Varying a minibinder against a MobA-like NTP transferase domain-containing protein

The target is a MobA-like NTP transferase domain-containing protein from Coprobacillaceae.

Target sequence: MNKTYIIYLASGNSRRFKENKLLFPFQNKPLYQHALDLILKEYDHVIVVSQYNEILQYASQRGATSILCLESIHGLSYSIKAVVNYLNTLEKPFRMIFMVADQPYISMNTIDKLMHTKHKLASCAYKDKVGNPTLFDSSYIPELLLLKQDQGGRKVLNKHPDEVEYIQVENIRELYDIDYQEDLKQLQ

Starting binder sequence: DLRRRLRAAARELGVDPDRYDFSPEAARRPGADLVILFPESFNATHPAVRELRDLLKALGFSFLLVIE

This is the structural model for those sequences.
Amino acid sequence: MNKTYIIYLASGNSRRFKENKLLFPFQNKPLYQHALDLILKEYDHVIVVSQYNEILQYASQRGATSILCLESIHGLSYSIKAVVNYLNTLEKPFRMIFMVADQPYISMNTIDKLMHTKHKLASCAYKDKVGNPTLFDSSYIPELLLLKQDQGGRKVLNKHPDEVEYIQVENIRELYDIDYQEDLKQLQ
Amino acid sequence: DLRRRLRAAARELGVDPDRYDFSPEAARRPGADLVILFPESFNATHPAVRELRDLLKALGFSFLLVIE
């Protein structure tokens, strides 16, 4: 059985913000911990990418491999390439599921569906809206390494539309990214 | 020299520099990045982190800083 690594992208865009939104409370714990706690409880092969010491330490203390990526301020592709370069040193084949830390409503059911796909490429969707998490077979590492600036794995998926499985989520809120002003007003 | 400073920065961060090949030959080697493994006590805000990164870049390494 091929290994699947869950890659938790927890760098966030905080250049304009004094503190990273991922570190701010959302429903009684930091935003980044919601989806992270779910996967740390259930999966053994979790990798966290961040520039923030708190996130790196939290994850590594709970069994994850953590990668420091200060270059993430220059774009999402830097976070992706850091972890992909790390994984490229490991025995192939394997699969990679990319998650983002600002999606607190993502469900274990959705992650399990991604885990069971037979496709080499997958993306979550609700009707016509596509989003994270996404899945890539290790054979797509060369294409992931070509990403630049703010480009993400979506660029790779868009080159192979007939090969992508679209995993329908049960609730559109699973695809919702928490953002600054509007989302922080939803304190509970 | 720069390598001596690199090894000192690594030690300050809890890394045994003797576990890594910091030679010029290793810096020119095509392939995977130099993966440096840190202990769980690693503090990304420590000044030696910037020093280590700057020295690795100056010596021509492609590298990753990983906490396990």
């Amino acid at each position: 059985m091929n290994k699947t690594y869950i890659i938790y992208l927890a760098s966030g865009n905080s250049r304009r913000f004094k503190e990273n939104k991922l570190l701010f409370p959302f429903q009684n714990k930091p935003l980044y911990q919601h989806a992270l706690d779910l996967i740390l409880k259930e999966y053994d092969h979790v990798i966290v990418v961040s520039q923030y010491n708190e996130i790196l330490q939290y994850a590594s203390q709970r069994g994850a491999t953590s990668i420091l990526c200060l270059e993430s301020i220059h774009g999402l592709s830097y976070s992706i390439k850091a972890v992909v370069n790390y994984l490229n040193t490991l025995e192939k084949p394997f699969r990679m599921i990319f998650m983002v830390a600002d999606q607190p409503y993502i469900s274990m059911n959705t992650i399990d569906k991604l885990m069971h796909t037979k496709h080499k490429l997958a993306s979550c969707a609700y009707k016509d809206k596509v989003g994270n998490p996404t899945l890539f077979d290790s054979s797509y590492i060369p294409e992931l390494l070509l990403l630049k600036q703010d480009q993400g794995g979506r660029k790779v998926l868009n080159k192979h539309p007939d090969e992508v499985e679209y995993i329908q989520v049960e609730n559109i809120r699973e695809l919702y990214d928490i953002d600054y002003q509007e989302d922080l007003k939803q304190l509970q | 020299d720069l390598r001596r400073r690199l090894r000192a920065a690594a030690r300050e961060l809890g890394v045994d520099p003797d576990r890594y090949d910091f030679s010029p030959e290793a810096a020119r080697r095509p392939g995977a990045d130099l993966v440096i493994l840190f202990p769980e006590s690693f503090n990304a805000t420590h000044p030696a982190v910037r020093e280590l990164r700057d020295l690795l870049k100056a010596l021509g390494f492609s590298f990753l800083l990983v906490i396990e």

All structures and binding outcomes here are computed predictions, not measurements.

With D33H and L64T in the binder, predicted binding improves greatly. In a loop, H33 loses the aspartate's hydrogen bond to target N85 but rests against both N85 and T89. On the second strand, T64 keeps the leucine's contact with target Y86 and trades target A82 and N85 for I67. Binder E68 loses its hydrogen bond to target Y86. Neither change can be credited alone, and both pass into the current lead.

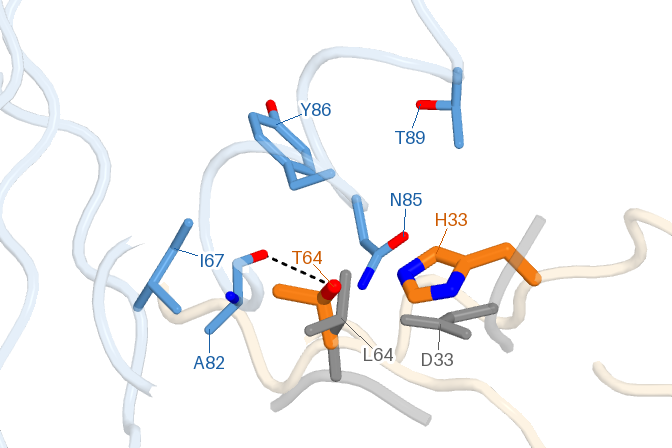
L64T and D33H near target I67, A82, N85, Y86 and T89, with old side chains gray, new ones orange and target residues blue. Only one of the repeated predictions is pictured each time, with dashes for its possible hydrogen bonds; the text goes by what most predictions agree on, which may be fewer bonds.

For L65F with I67P, predicted binding goes down sharply. In the lead, these strand positions form backbone hydrogen bonds with target L68 and S66, respectively, but the variant cannot be placed reliably. Proline lacks a backbone NH, so it plausibly disrupts this strand pairing. The lead is unchanged.

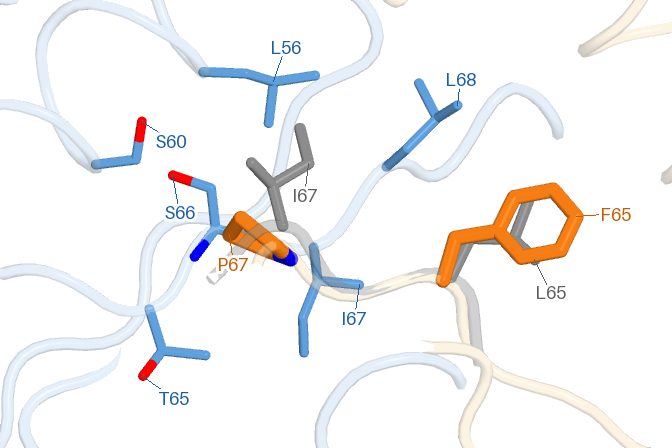
I67P and L65F laid onto the earlier design's pose, beside target L56, S66 and L68.

Modelled binding under R53V and V66Y is badly impaired, and neither is kept. In the third helix, V53 still touches target L70 but loses the arginine's salt bridge to target E71. Y66 meets target T65 instead of Y86, perhaps because its ring cannot fit where valine sits. Binder A44 also loses contact with target L68.

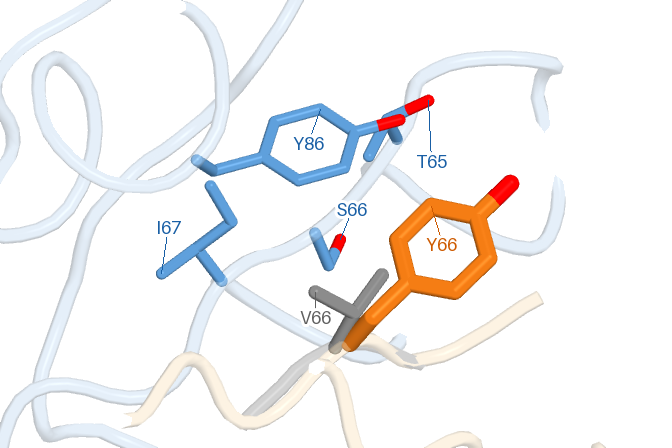
V66Y with target T65, S66, I67 and Y86.

According to the prediction, E40D makes the binder no better or worse at holding the target. The loop glutamate only grazes target Q57 and Q61, and the shorter aspartate grazes Q57, so little seems to be at stake. The lead keeps E40.

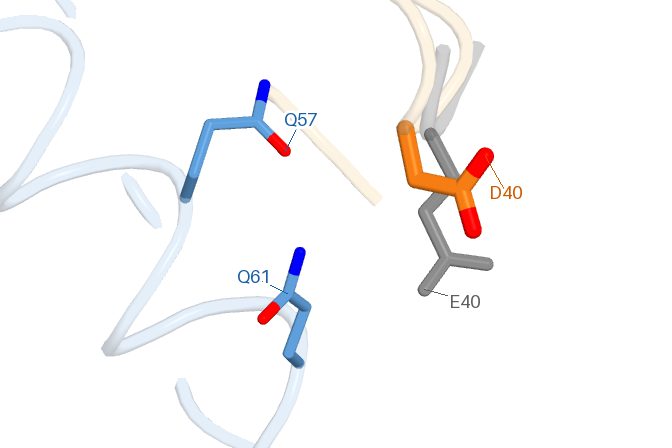
E40D with target Q57 and Q61.

The computed verdict on N43Y with R53K is much reduced binding. Loop residue N43 just brushes target N53, whereas Y43 lies against target Q57. K53 retains both the contact with target L70 and the salt bridge to E71. These contacts do not explain the drop, and both changes are discarded.

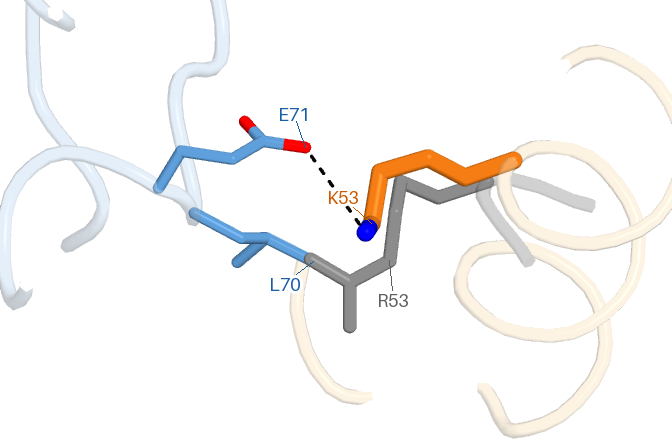
R53K with target L70 and E71.

Placing H33V and A44H in the binder is expected to lower affinity steeply. In the lead, H33 touches target N85 and T89, while loop residue A44 nestles against target N53 and L68, its backbone hydrogen-bonding to N53. The variant has no dependable placement. Histidine may be too bulky at position 44, though this step cannot separate the changes. Neither is adopted.

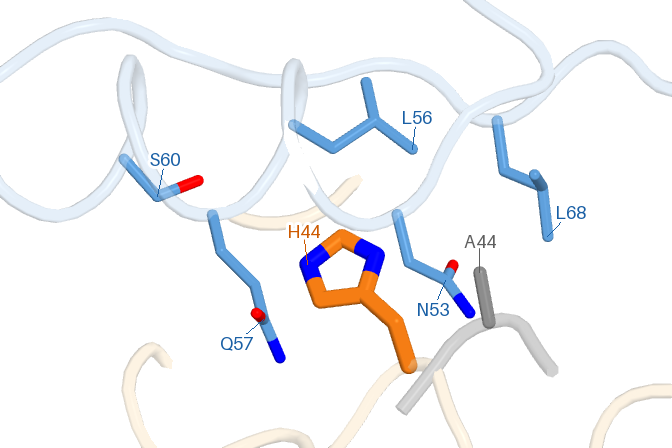
A44H with target N53, L56, Q57, S60 and L68.

With T64S and E68L, predicted binding holds steady. Serine, lacking threonine's methyl group, keeps target Y86 but loses target I67. Binder L68 reaches target T65, whereas the glutamate has no stable partner. Elsewhere, binder I67 gains target S60, and binder A44 loses target L68. Gains and losses may cancel, and the lead stands.

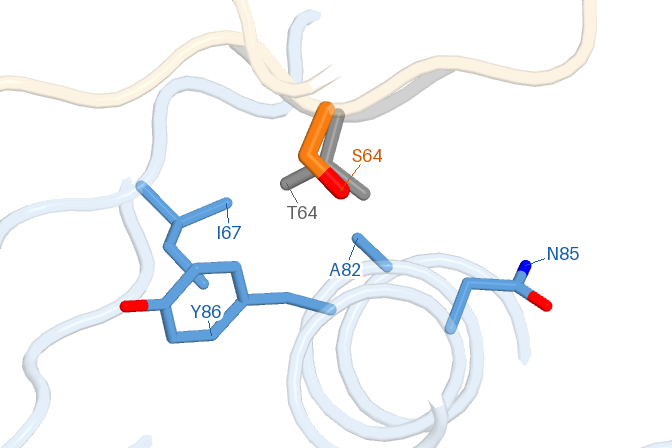
T64S with target I67, A82, N85 and Y86.

For R28K with H33F, modelled binding goes down. Position 28, in the binder's second helix, makes no lasting target contact with either side chain. F33 keeps target N85 but loses T89, which makes it the likelier cause, though it is not tested alone. Both are set aside.

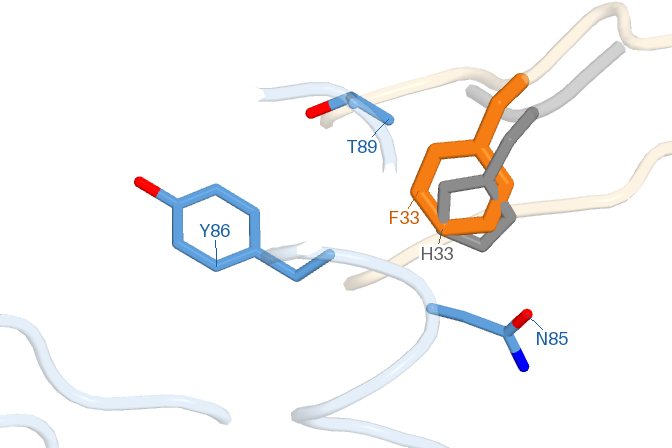
H33F with target N85, Y86 and T89.

Predicted binding under H33T and V66L is impaired. T33 holds on to target T89 but gives up N85. L66 keeps the valine's contact with target Y86 and adds target T65 and I67. Wider contact at one position evidently does not guarantee a better design, and the current lead stays.

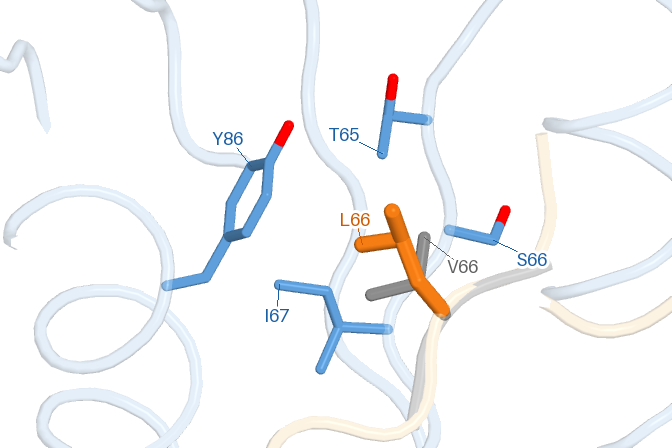
V66L with target T65, S66, I67 and Y86.

According to the prediction, L65F alone makes the binder better at holding the target. Like leucine, phenylalanine pairs its backbone with target L68 and leans on that residue, and the larger ring may cover the hydrophobic side chain more fully. F65 joins the current lead. This also points to proline as the problem in the earlier L65F and I67P pair.

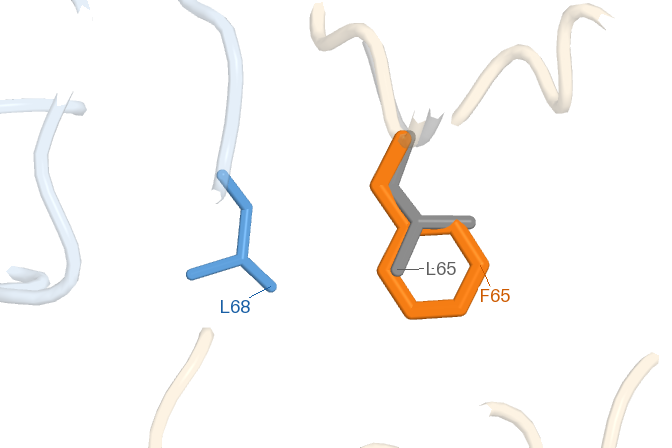
L65F with target L68.

The computed verdict on F42Y is reduced binding. Both rings sit against target L68 from a binder loop, so the contacts offer no explanation. The added hydroxyl may be awkward beside this nonpolar surface. The change is not kept.

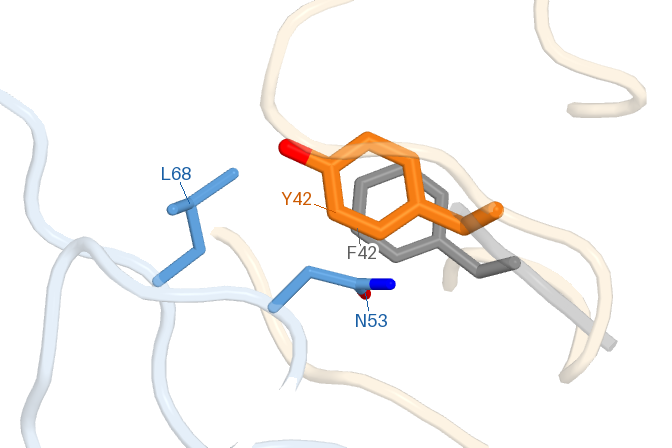
F42Y with target N53 and L68.

Introducing K57N and I67Y into the binder is expected to lower affinity substantially. In the lead, K57 on the third helix forms a salt bridge with target E71, which the shorter, neutral asparagine loses. Y67 preserves the isoleucine's contacts with target L56 and S66, including the backbone pairing, and adds target S60. Lost charge or excess bulk could be responsible, and both changes are dropped.

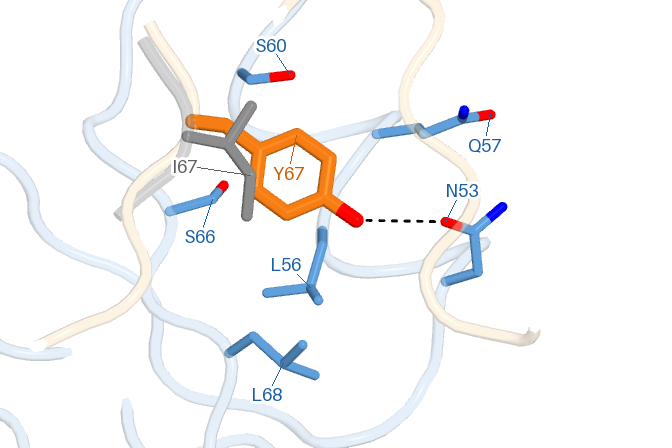
I67Y with target L56, S60, S66 and their neighbors.

With H33R and F65L, predicted binding weakens greatly. R33 still touches target N85 and T89, and L65 still pairs with target L68. However, binder A44 loses target L68, and binder T64 loses a hydrogen bond it makes in the lead to the backbone of target A82. Undoing the favorable L65F probably explains part of the fall, and arginine may add to it. The lead keeps H33 and F65.

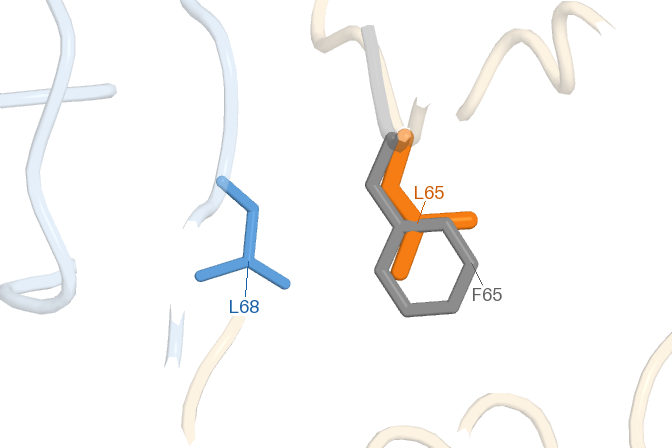
F65L with target L68.

For N43D, modelled binding stays put. In the current lead, N43 hydrogen-bonds to target N53, whereas aspartate only skims that residue. The bond appears to matter little, and the lead is left as it is.

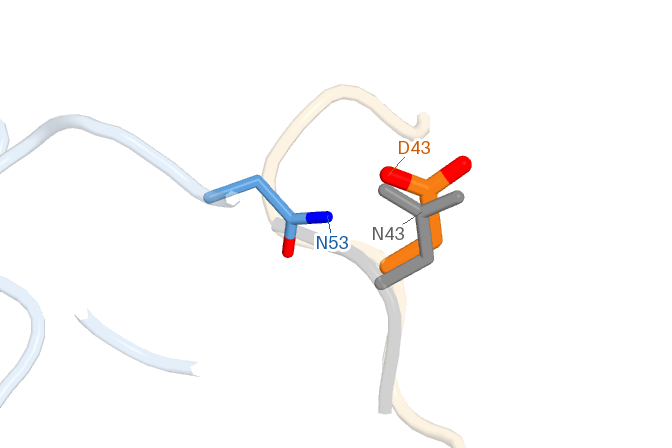
N43D with target N53.

Predicted binding under A44G and F65V is severely impaired. Glycine keeps the backbone hydrogen bond to target N53 but loses alanine's packing against target N53 and L68. V65 still pairs with and touches target L68, using a smaller side chain. Binder F42 shifts from target L68 to N53 and L56, and binder T64 loses its bond to target A82. Thinner cover over target L68 is a plausible cause. Neither change is retained.

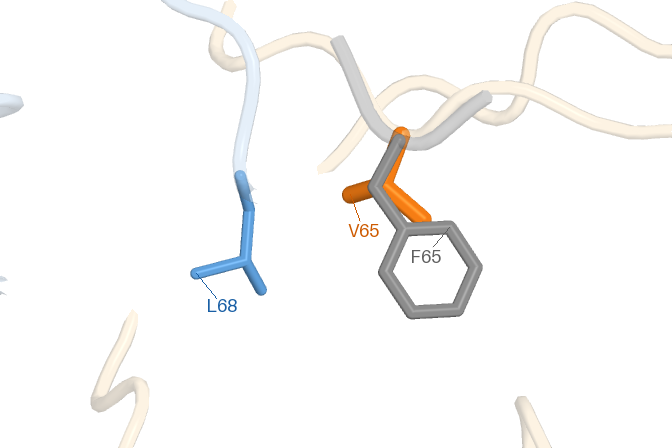
F65V with target L68.

According to the prediction, F42L and R53H together make the binder better at holding the target. L42 trades the ring's packing against target L68 for glancing contact with target N53, Q57 and L68. H53 lies against target L70 and E71 without arginine's salt bridge. The contacts do not readily explain the gain or show which change supplies it. Both enter the current lead.

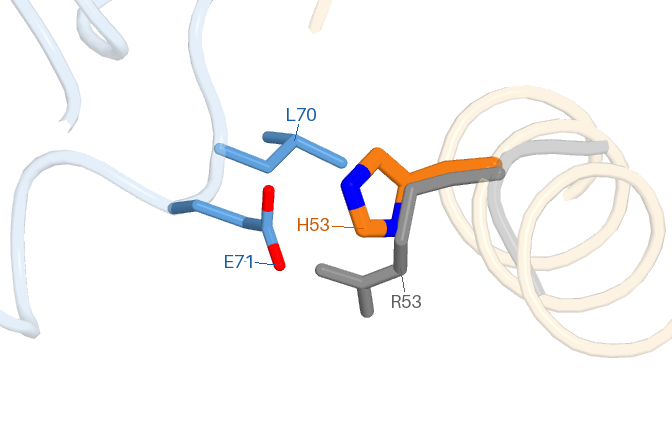
R53H with target L70 and E71.

This lead is the best of the series. It carries D33H, F42L, R53H, L64T and L65F, has a confidently modelled interface, and is predicted to bind far better than the start.

Final binder sequence: DLRRRLRAAARELGVDPDRYDFSPEAARRPGAHLVILFPESLNATHPAVRELHDLLKALGFSFTFVIE

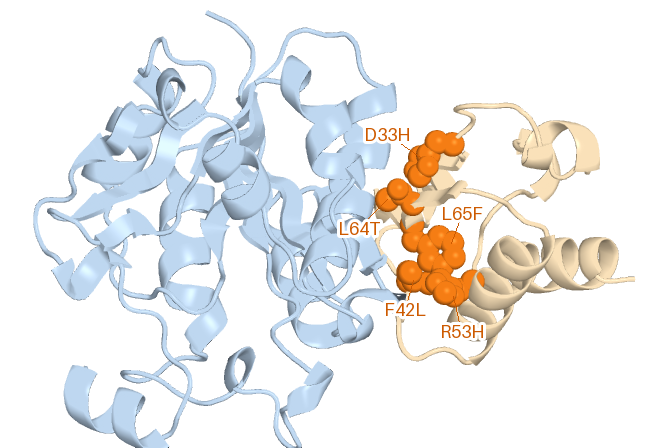
The whole final complex, with the target pale blue, the binder pale orange and side chains that differ from the start as orange spheres.

The predictions favor a binder strand whose positions 65 and 67 pair, backbone to backbone, with target L68 and S66. Phenylalanine is preferred to leucine at 65, the only gain traced to a single change. The best design surrounds this pairing with modest side chains: I67 against target L56, A44 against target N53 and L68, and V35, T64 and V66 against target Y86.

At the more polar sites, the predictions favor designs with H33 spanning target N85 and T89, H53 against target L70 and E71, and a positive K57 paired with target E71, while binder R50 also covers target L70. Binder positions 40 and 43 tolerate aspartate without benefit.

The predictions argue against tyrosine at binder position 42 and proline in the pairing strand. Less certainly, since these changes come in pairs, they also disfavor tyrosine at 43, 66 or 67, leucine at 66, valine at 65, glycine or histidine at 44, valine or lysine at 53, asparagine at 57, and replacing H33.